The surface covered by this binder was largely helical, with glutamines, arginines and glutamates set among small alanines. It belonged to a DUF4240 domain-containing protein from Bacteroidota, and the binder was an antibody Fv with a heavy chain (HC) and a light chain (LC). All structures were computer models, and every effect on binding was predicted from them rather than measured.

Target sequence: MDKKEFWQIIEAAKTAAHGDQQRQEAALIRHLAQLEPEQIVGFECRLREYLLEADHFHIMAAQKIIDGYVSDDPYLYFRCWLIGQGETVFTNALQNADSLASVMDEGYQNFEELLYVATKAFEQRTGKTEEDDTFPRNVASTQGLDYDLGSETKGEDWTESQLPKLLPKLWKKFGVA

Starting binder: VH: QVQLQQSDAELVKPGASVKISCKASGYTLTHVNIHWVKQKPEQGLEWIGYIDLYSGKTKYNEKFKGKATLTADKSSSTAYMQLNSLTSEDSAVYFCKMVLIDYWGQGTTLTVSS VL: DIVMTQSQKFMSTSLGNRVSVTCKASQNVLKALAWFQQKPGQSPKTLIYSASVRDSGVPDRFTGSGSGTDFTLTINNVQSEDLAEYFCQQDLGLSLTFGGGTKLEIK

Predicted starting complex, target first:
């Protein structure tokens, strides 16, 4: 799926949600279910590419400051939330994770359901089950797009003592040694 | 801010054809399916079919094949429905709608009178 | 074709009561189910989509439930403005079918 099209879908659902994640999930599923099956697969593949792109130690550091804690599942769900905020927020955070200080007032952001919207839409569009080889997850796996592989996190690892200098705006707002 | 604006009411004679329009505005999407729905007084809603505004792909309810022809103008974001060989049974309010944002046009009343 | 059946054509209730409108699909439609309200002389208005998700601006006294073949729209604390006809719609595979409608009267 074209990057521009992907972000148009994400941002339309965010607008329709009016800050409610259940509504955002439903809007995504409803939108994707209007597409051809191949386009739904294309959305899943693009989503996984962005999840892998966001797998960076400075993004992990941002969550550590904001939430005080980072582990595999919460970190994946945080990146789902980040994608769900739209292209501008996502791109700014990848260039400088400290940019999240200006858009976040609360910790513990989680949008796990974003992982499932393409599969649910594909079922609705086609009537097929998840065991079918044409399903978005199965196609994405054959292309090597697997977000469960956290061992390839990009960038330089950090220690807790480095966080105030690494991300000073987030530290000022959320930091509590 | 999304709008579906339909053409004005029509009064036509039996045997004629009519073309009803539905203009979509207020959004930027790459895939828009415009569905058409018929409602007669005191009767339920009947799905006629849909058209993808950008690809021109259509799907019809079998009942309306040959009666309805769906077309689109991508440059103006407008869908059209032509109804042929009109009879009194075609007198109804016709809605266009999107499923994506679940939005309905205002309706176009068609009266077929001899 | 997927047939949507609303067995209740008319319902009568009093202000403040709870009413339930039912819709049955002839086959599994997952959660691809919406509910509409239509007042006389007006276009339908979406209440619920994806079986249970309220559309923006819809009062929380409207709730949708169910999946698969059996769906319910529940109206709690019925108000005078709820005098309308209620339709279900399925959209599985982009082939829409509608229930026959349920007219709600308020005494």
């Amino acid at each position: 799926m074209d990057k521009k099209e992907f972000w148009q879908i994400i941002e339309a659902a965010k607008t329709a949600a009016h800050g409610d994640q259940q509504r955002q999930e439903a809007a995504l599923i409803r939108h994707l279910a209007q597409l051809e099956p191949e386009q739904i697969v294309g959305f899943e593949c693009r989503l996984r590419e962005y999840l892998l792109e966001a797998d960076h130690f400075h993004i992990m550091a941002a969550q550590k400051i904001i939430d005080g804690y980072v582990s595999d599942d919460p970190y994946l769900y945080f990146r789902c939330w980040l994608i769900g905020q739209g292209e501008t927020v996502f791109t700014n955070a990848l260039q400088n994770a400290d940019s999240l200080a200006s858009v976040m007032d609360e910790g513990y952001q989680n949008f796990e359901e974003l992982l499932y919207v393409a599969t649910k839409a594909f079922e609705q569009r086609t009537g097929k089950t998840e065991e079918d080889d044409t399903f978005p997850r199965n196609v994405a796996s054959t292309q090597g797009l697997d977000y469960d592989l956290g061992s390839e996190t990009k960038g330089e690892d950090w220690t807790e003592s480095q966080l105030p200098k690494l991300l000073p705006k987030l530290w000022k707002k959320f930091g509590v040694a | 801010q999304v709008q579906l604006q339909q053409s004005d009411a029509e009064l036509v004679k039996p045997g004629a054809s009519v073309k009803i329009s539905c203009k979509a505005s207020g959004y930027t999407l790459t895939h828009v399916n415009i569905h058409w729905v018929k409602q007669k007084p005191e009767q339920g809603l009947e799905w006629i079919g849909y058209i993808d505004l950008y690809s021109g792909k259509t799907k019809y309810n079998e009942k309306f094949k040959g009666k309805a022809t769906l077309t689109a103008d991508k440059s103006s974001s407008t869908a059209y429905m032509q109804l042929n060989s009109l009879t009194s049974e075609d007198s109804a309010v016709y809605f266009c709608k999107m499923v994506l944002i679940d939005y309905w046009g205002q309706g176009t009343t068609l009266t077929v009178s001899s | 074709d997927i047939v949507m059946t609303q067995s209740q054509k008319f319902m009568s209730t009093s202000l403040g009561n709870r009413v339930s409108v039912t819709c049955k699909a002839s086959q599994n439609v997952l959660k691809a189910l919406a509910w509409f309200q239509q007042k006389p002389g007006q276009s339908p208005k979406t209440l619920i989509y994806s079986a249970s998700v309220r559309d923006s601006g819809v009062p929380d006294r409207f709730t949708g439930s169910g999946s698969g073949t059996d769906f319910t729209l529940t109206i709690n604390n019925v108000q005078s403005e709820d005098l309308a006809e209620y339709f279900c719609q399925q959209d599985l595979g982009l082939s829409l079918t509608f229930g026959g409608g349920t007219k709600l009267e308020i005494k």

Numbering ran sequentially along each chain. Each design was made from the parent, the best design up to that point, and compared with it.

LC D91H, in CDR-L3, replaced an aspartate that hydrogen-bonded to target Q124. The prediction was that the binder would bind about equally well, so the parent stayed. The histidine only grazed target A33, Q34 and Q124. Elsewhere, HC L29 met target A12 and HC H35 hydrogen-bonded to target Q34, perhaps offsetting the lost bond.

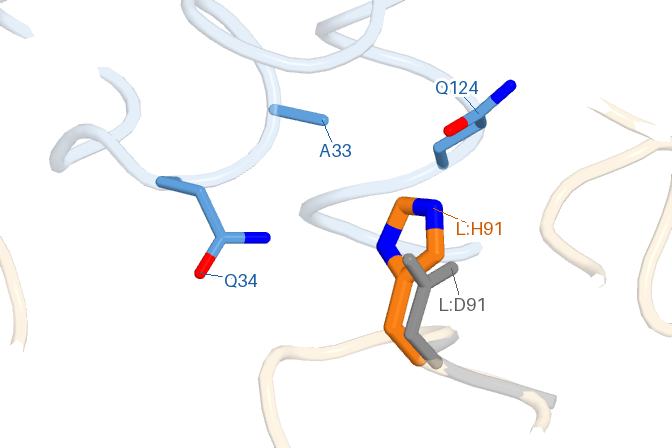
LC D91H beside target A33, Q34 and Q124, with the old side chain gray, the new one orange and target residues blue. In every panel, a dashed line is a polar contact in that particular model; only those that persist from model to model count as bonds in the text.

LC S50G removed a CDR-L2 serine side chain that brushed target A26. In the model, this appeared to compromise binding severely, and it was dropped. No reliable complex emerged. So faint a contact could not explain the loss, though glycine may have loosened the loop.

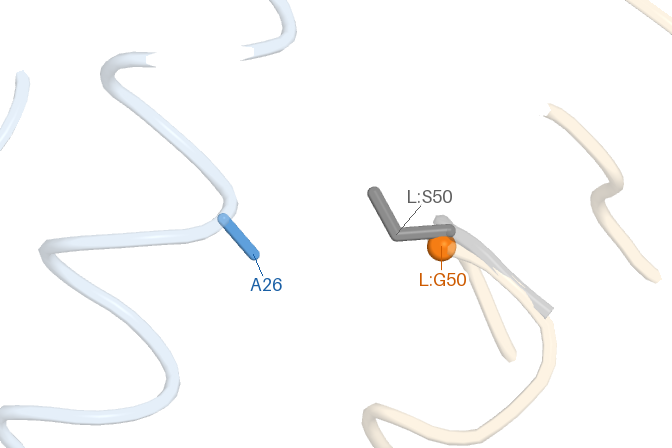
LC S50G beside target A26.

HC D102Q, in CDR-H3, exchanged an aspartate that formed a salt bridge with target R30. The mutation was predicted to leave the binder far less potent than the parent and was discarded. The model found no convincing placement. Glutamine can hydrogen-bond but is neutral, which suggested that the charge pairing mattered.

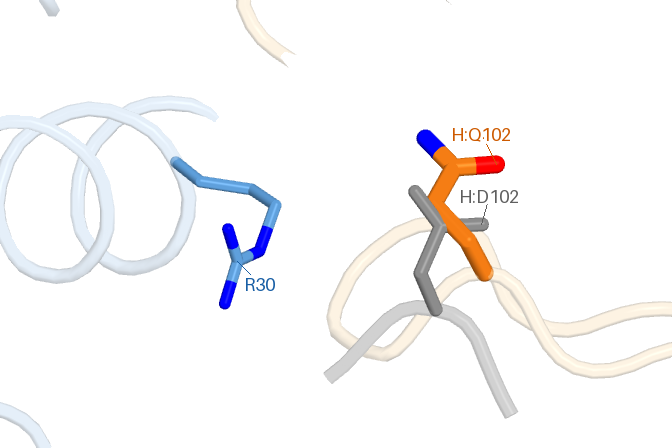
HC D102Q beside target R30.

LC S50K put lysine in place of the serine that lay lightly against target A26. The computed call was that binding fell sharply, and the parent stood. The binding mode was uncertain. A long, positive side chain may have been unwelcome near target R30, and with glycine also disfavored, the site seemed to want a small side chain that still restrained the backbone.

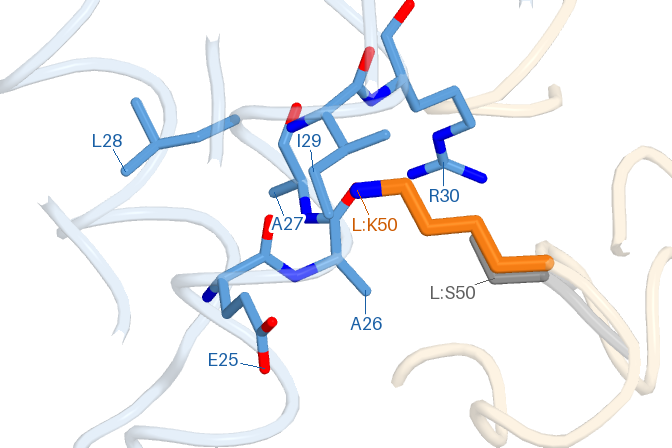
LC S50K laid onto the parent's pose, beside target residues including A26, A27 and R30.

LC L94H changed a CDR-L3 leucine that rested against target Q34 and R125. The variant's predicted affinity was lower than the parent's, and it was set aside. Its position on the target was unresolved. Leucine probably suited the nonpolar stems of those two side chains better than a polar ring did.

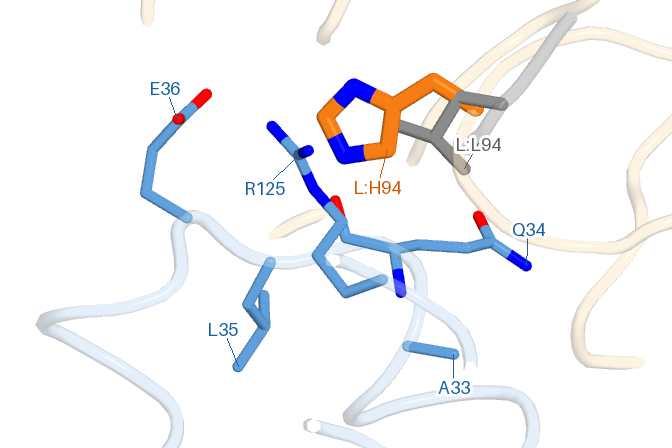
LC L94H beside target residues including Q34, E36 and R125.

HC H35I, in CDR-H1, replaced a histidine with no consistent target contact in the parent. This binder was computed to bind far more weakly and went no further. No dependable arrangement was found, and the parent's contacts offered no explanation. The histidine may have supported neighboring loops, or mattered through the bond to target Q34 seen in the LC D91H design.

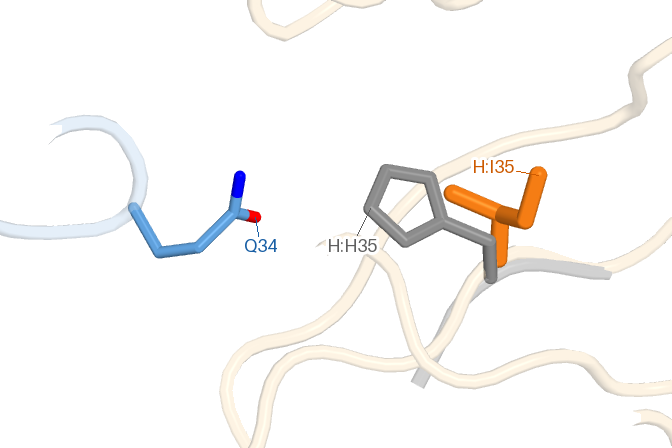
HC H35I laid onto the parent's pose, beside target Q34.

LC D91Q substituted glutamine for the aspartate bonded to target Q124. With this mutation, the binder was expected to bind much worse, so aspartate remained. The model could not settle on a complex. Since histidine had been tolerated, losing the negative charge was not a sufficient explanation, and the cause stayed unclear.

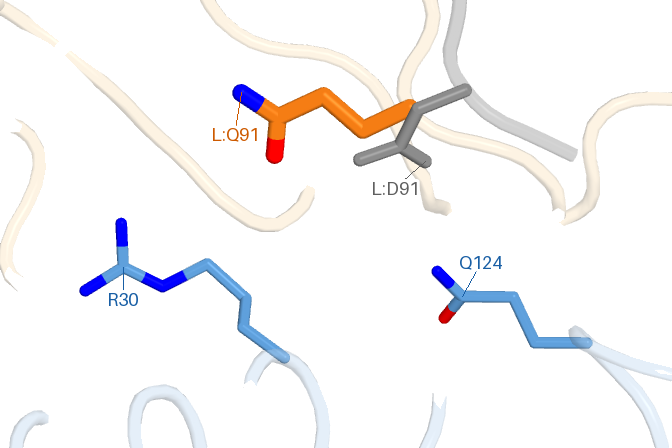
LC D91Q beside target R30 and Q124.

LC L92R changed a CDR-L3 leucine that leaned on target Q124. By the calculation, it appeared to boost binding, and this design became the parent. The arginine hydrogen-bonded to Q124 through its own backbone and also bonded to that residue's backbone. Elsewhere, HC T30, LC V53 and LC S56 gained contacts with target Q8, Q22 and H18, respectively, while LC L30, A32 and R54 each lost one. A side chain with a nonpolar stem and a hydrogen-bonding tip plausibly suited this polar helix end, although the wider rearrangement may have contributed.

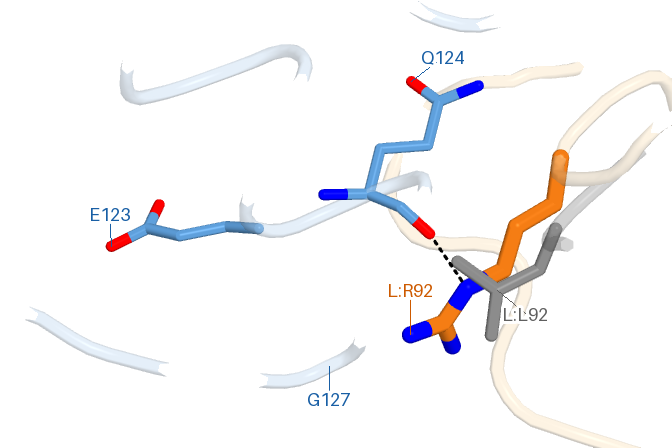
LC L92R beside target E123, Q124 and G127.

LC Y49M replaced a framework tyrosine that, in the new parent, lay across target R23, A26 and R30. Modelling suggested that it made the binder more potent, and it was carried forward with LC L92R. Methionine kept the contacts with A26 and R30 but not R23, and HC T30 lost its backbone bond to target Q8. The contacts did not account for the gain, though a flexible side chain may have fitted the helix better than a rigid ring.

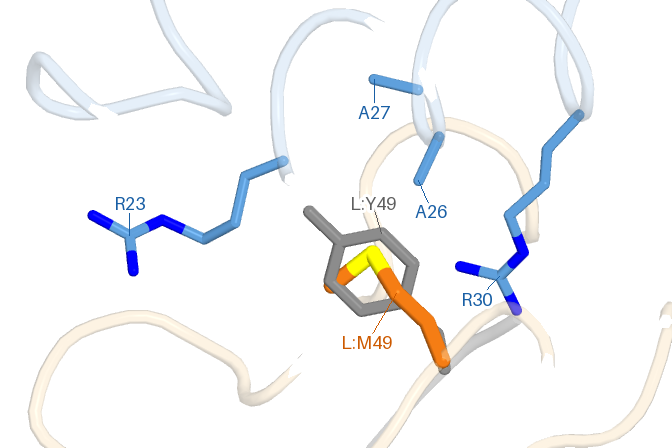
LC Y49M beside target R23, A26, A27 and R30.

LC L30F, in CDR-L1, enlarged a leucine that touched target Q124. The call from the model was that binding stayed roughly flat, and the parent was retained. Phenylalanine reached target E123 as well as Q124. HC T30 and LC A32 gained contacts, while HC I101 left target A16. Extra nonpolar area seemed to offer little against these polar residues.

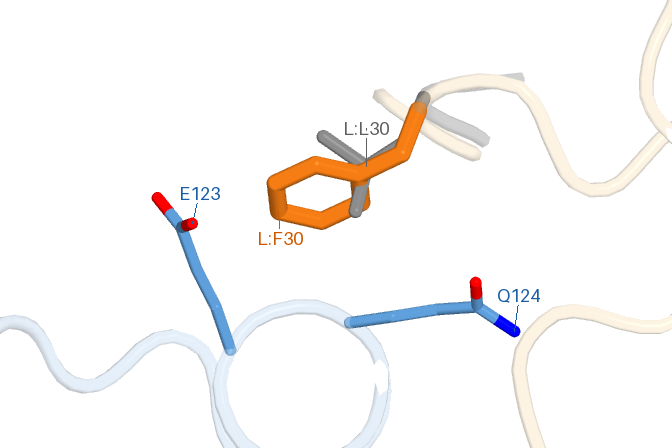
LC L30F beside target E123 and Q124.

HC Y27G removed a CDR-H1 tyrosine side chain that lay against target E11. The variant's computed affinity was about the same as the parent's, and it was not adopted. Glycine made no lasting contact, while HC T30 gained a hydrogen bond to target Q8. The ring's contribution was presumably small or easily replaced.

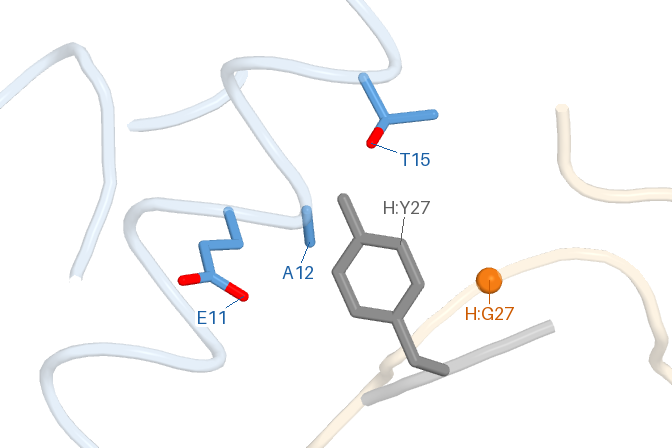
HC Y27G beside target E11, A12 and T15.

HC L100Q changed a CDR-H3 leucine that sat against target H31. This binder was predicted to bind more strongly and became the parent. Glutamine kept that packing, added a hydrogen bond to the same histidine and reached target Q34. HC T30 also hydrogen-bonded to target Q8 and met target E5, while HC I101 lost target A16. The amide probably helped by giving the histidine a polar partner, which leucine could not be.

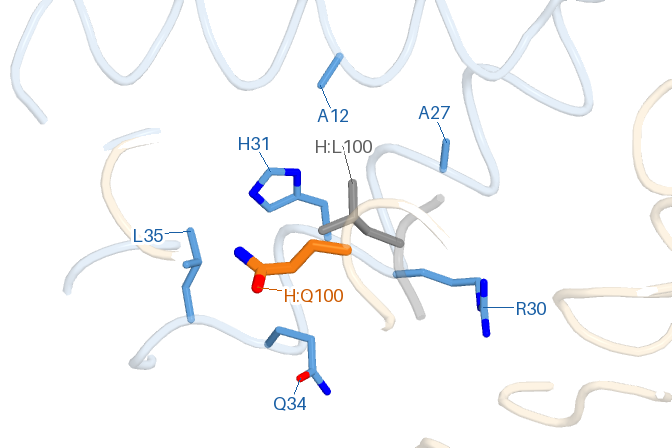
HC L100Q beside target residues including R30, H31 and Q34.

HC D102L put leucine in place of the aspartate paired with target R30. The expectation was that the binder would bind far worse, and the mutation was rejected. Leucine still touched R30 but could form no salt bridge. Losses elsewhere included the bond from HC Q100 to target H31, despite new packing by HC L29 and HC H31. Nonpolar contact was apparently no substitute for charge pairing.

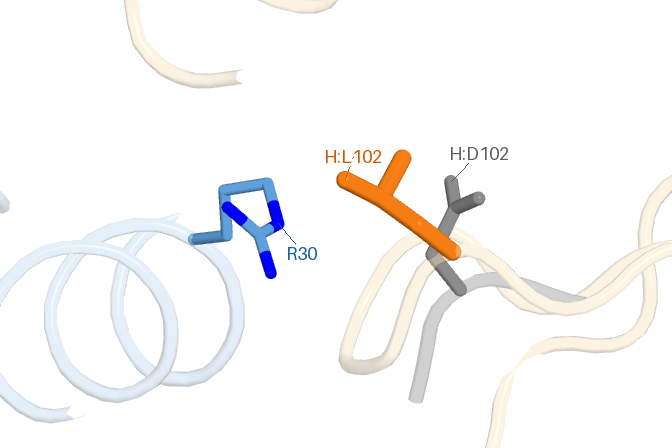
HC D102L beside target R30.

HC D102R reversed the charge of the same partner of target R30. In the prediction, it appeared to damage binding badly, and the parent was kept. No trustworthy complex was obtained. Two arginines would likely repel, and the neutral, nonpolar and positive replacements together pointed to a need for negative charge here.

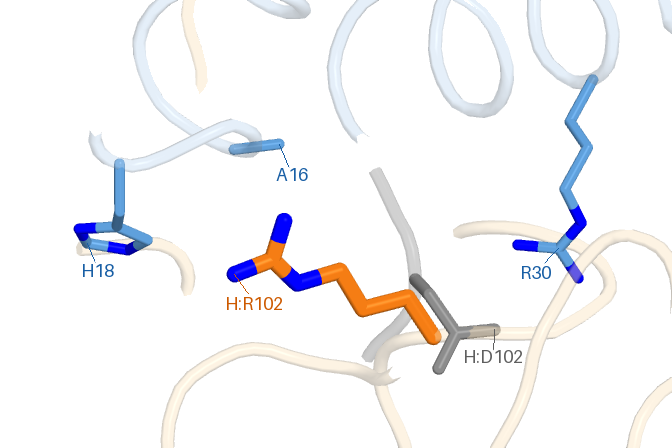
HC D102R laid onto the parent's pose, beside target A16, H18 and R30.

The best design carried LC L92R, LC Y49M and HC L100Q. It was predicted to bind far better than the starting binder, with a confidently modelled interface.

Final binder: VH: QVQLQQSDAELVKPGASVKISCKASGYTLTHVNIHWVKQKPEQGLEWIGYIDLYSGKTKYNEKFKGKATLTADKSSSTAYMQLNSLTSEDSAVYFCKMVQIDYWGQGTTLTVSS VL: DIVMTQSQKFMSTSLGNRVSVTCKASQNVLKALAWFQQKPGQSPKTLIMSASVRDSGVPDRFTGSGSGTDFTLTINNVQSEDLAEYFCQQDRGLSLTFGGGTKLEIK

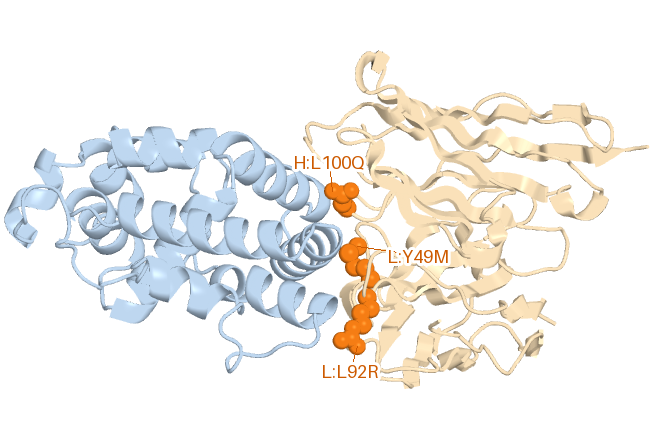
The whole final complex, with the target pale blue, the binder pale orange and the side chains that differ from the start as orange spheres.

The predictions favored, above all, a negative partner for target R30. HC D102 supplied it, and LC D91 added a second salt bridge in the final model. They also favored side chains able to both pack and hydrogen-bond: glutamine at HC 100 against target H31 and Q34, and arginine at LC 92 against target Q124. Methionine suited LC 49 over target A26 and R30, and leucine suited LC 94 against target Q34 and R125. HC T30, N33 and K57 made further polar contacts with target Q8, Q34 and E36, respectively, but were never mutated.

The predictions argued against removing the charge at HC 102, placing glutamine at LC 91 or putting histidine at LC 94. They also favored keeping LC S50 and HC H35, which mattered despite showing little contact at the start. Added bulk at LC 30 and reduced bulk at HC 27 made little predicted difference.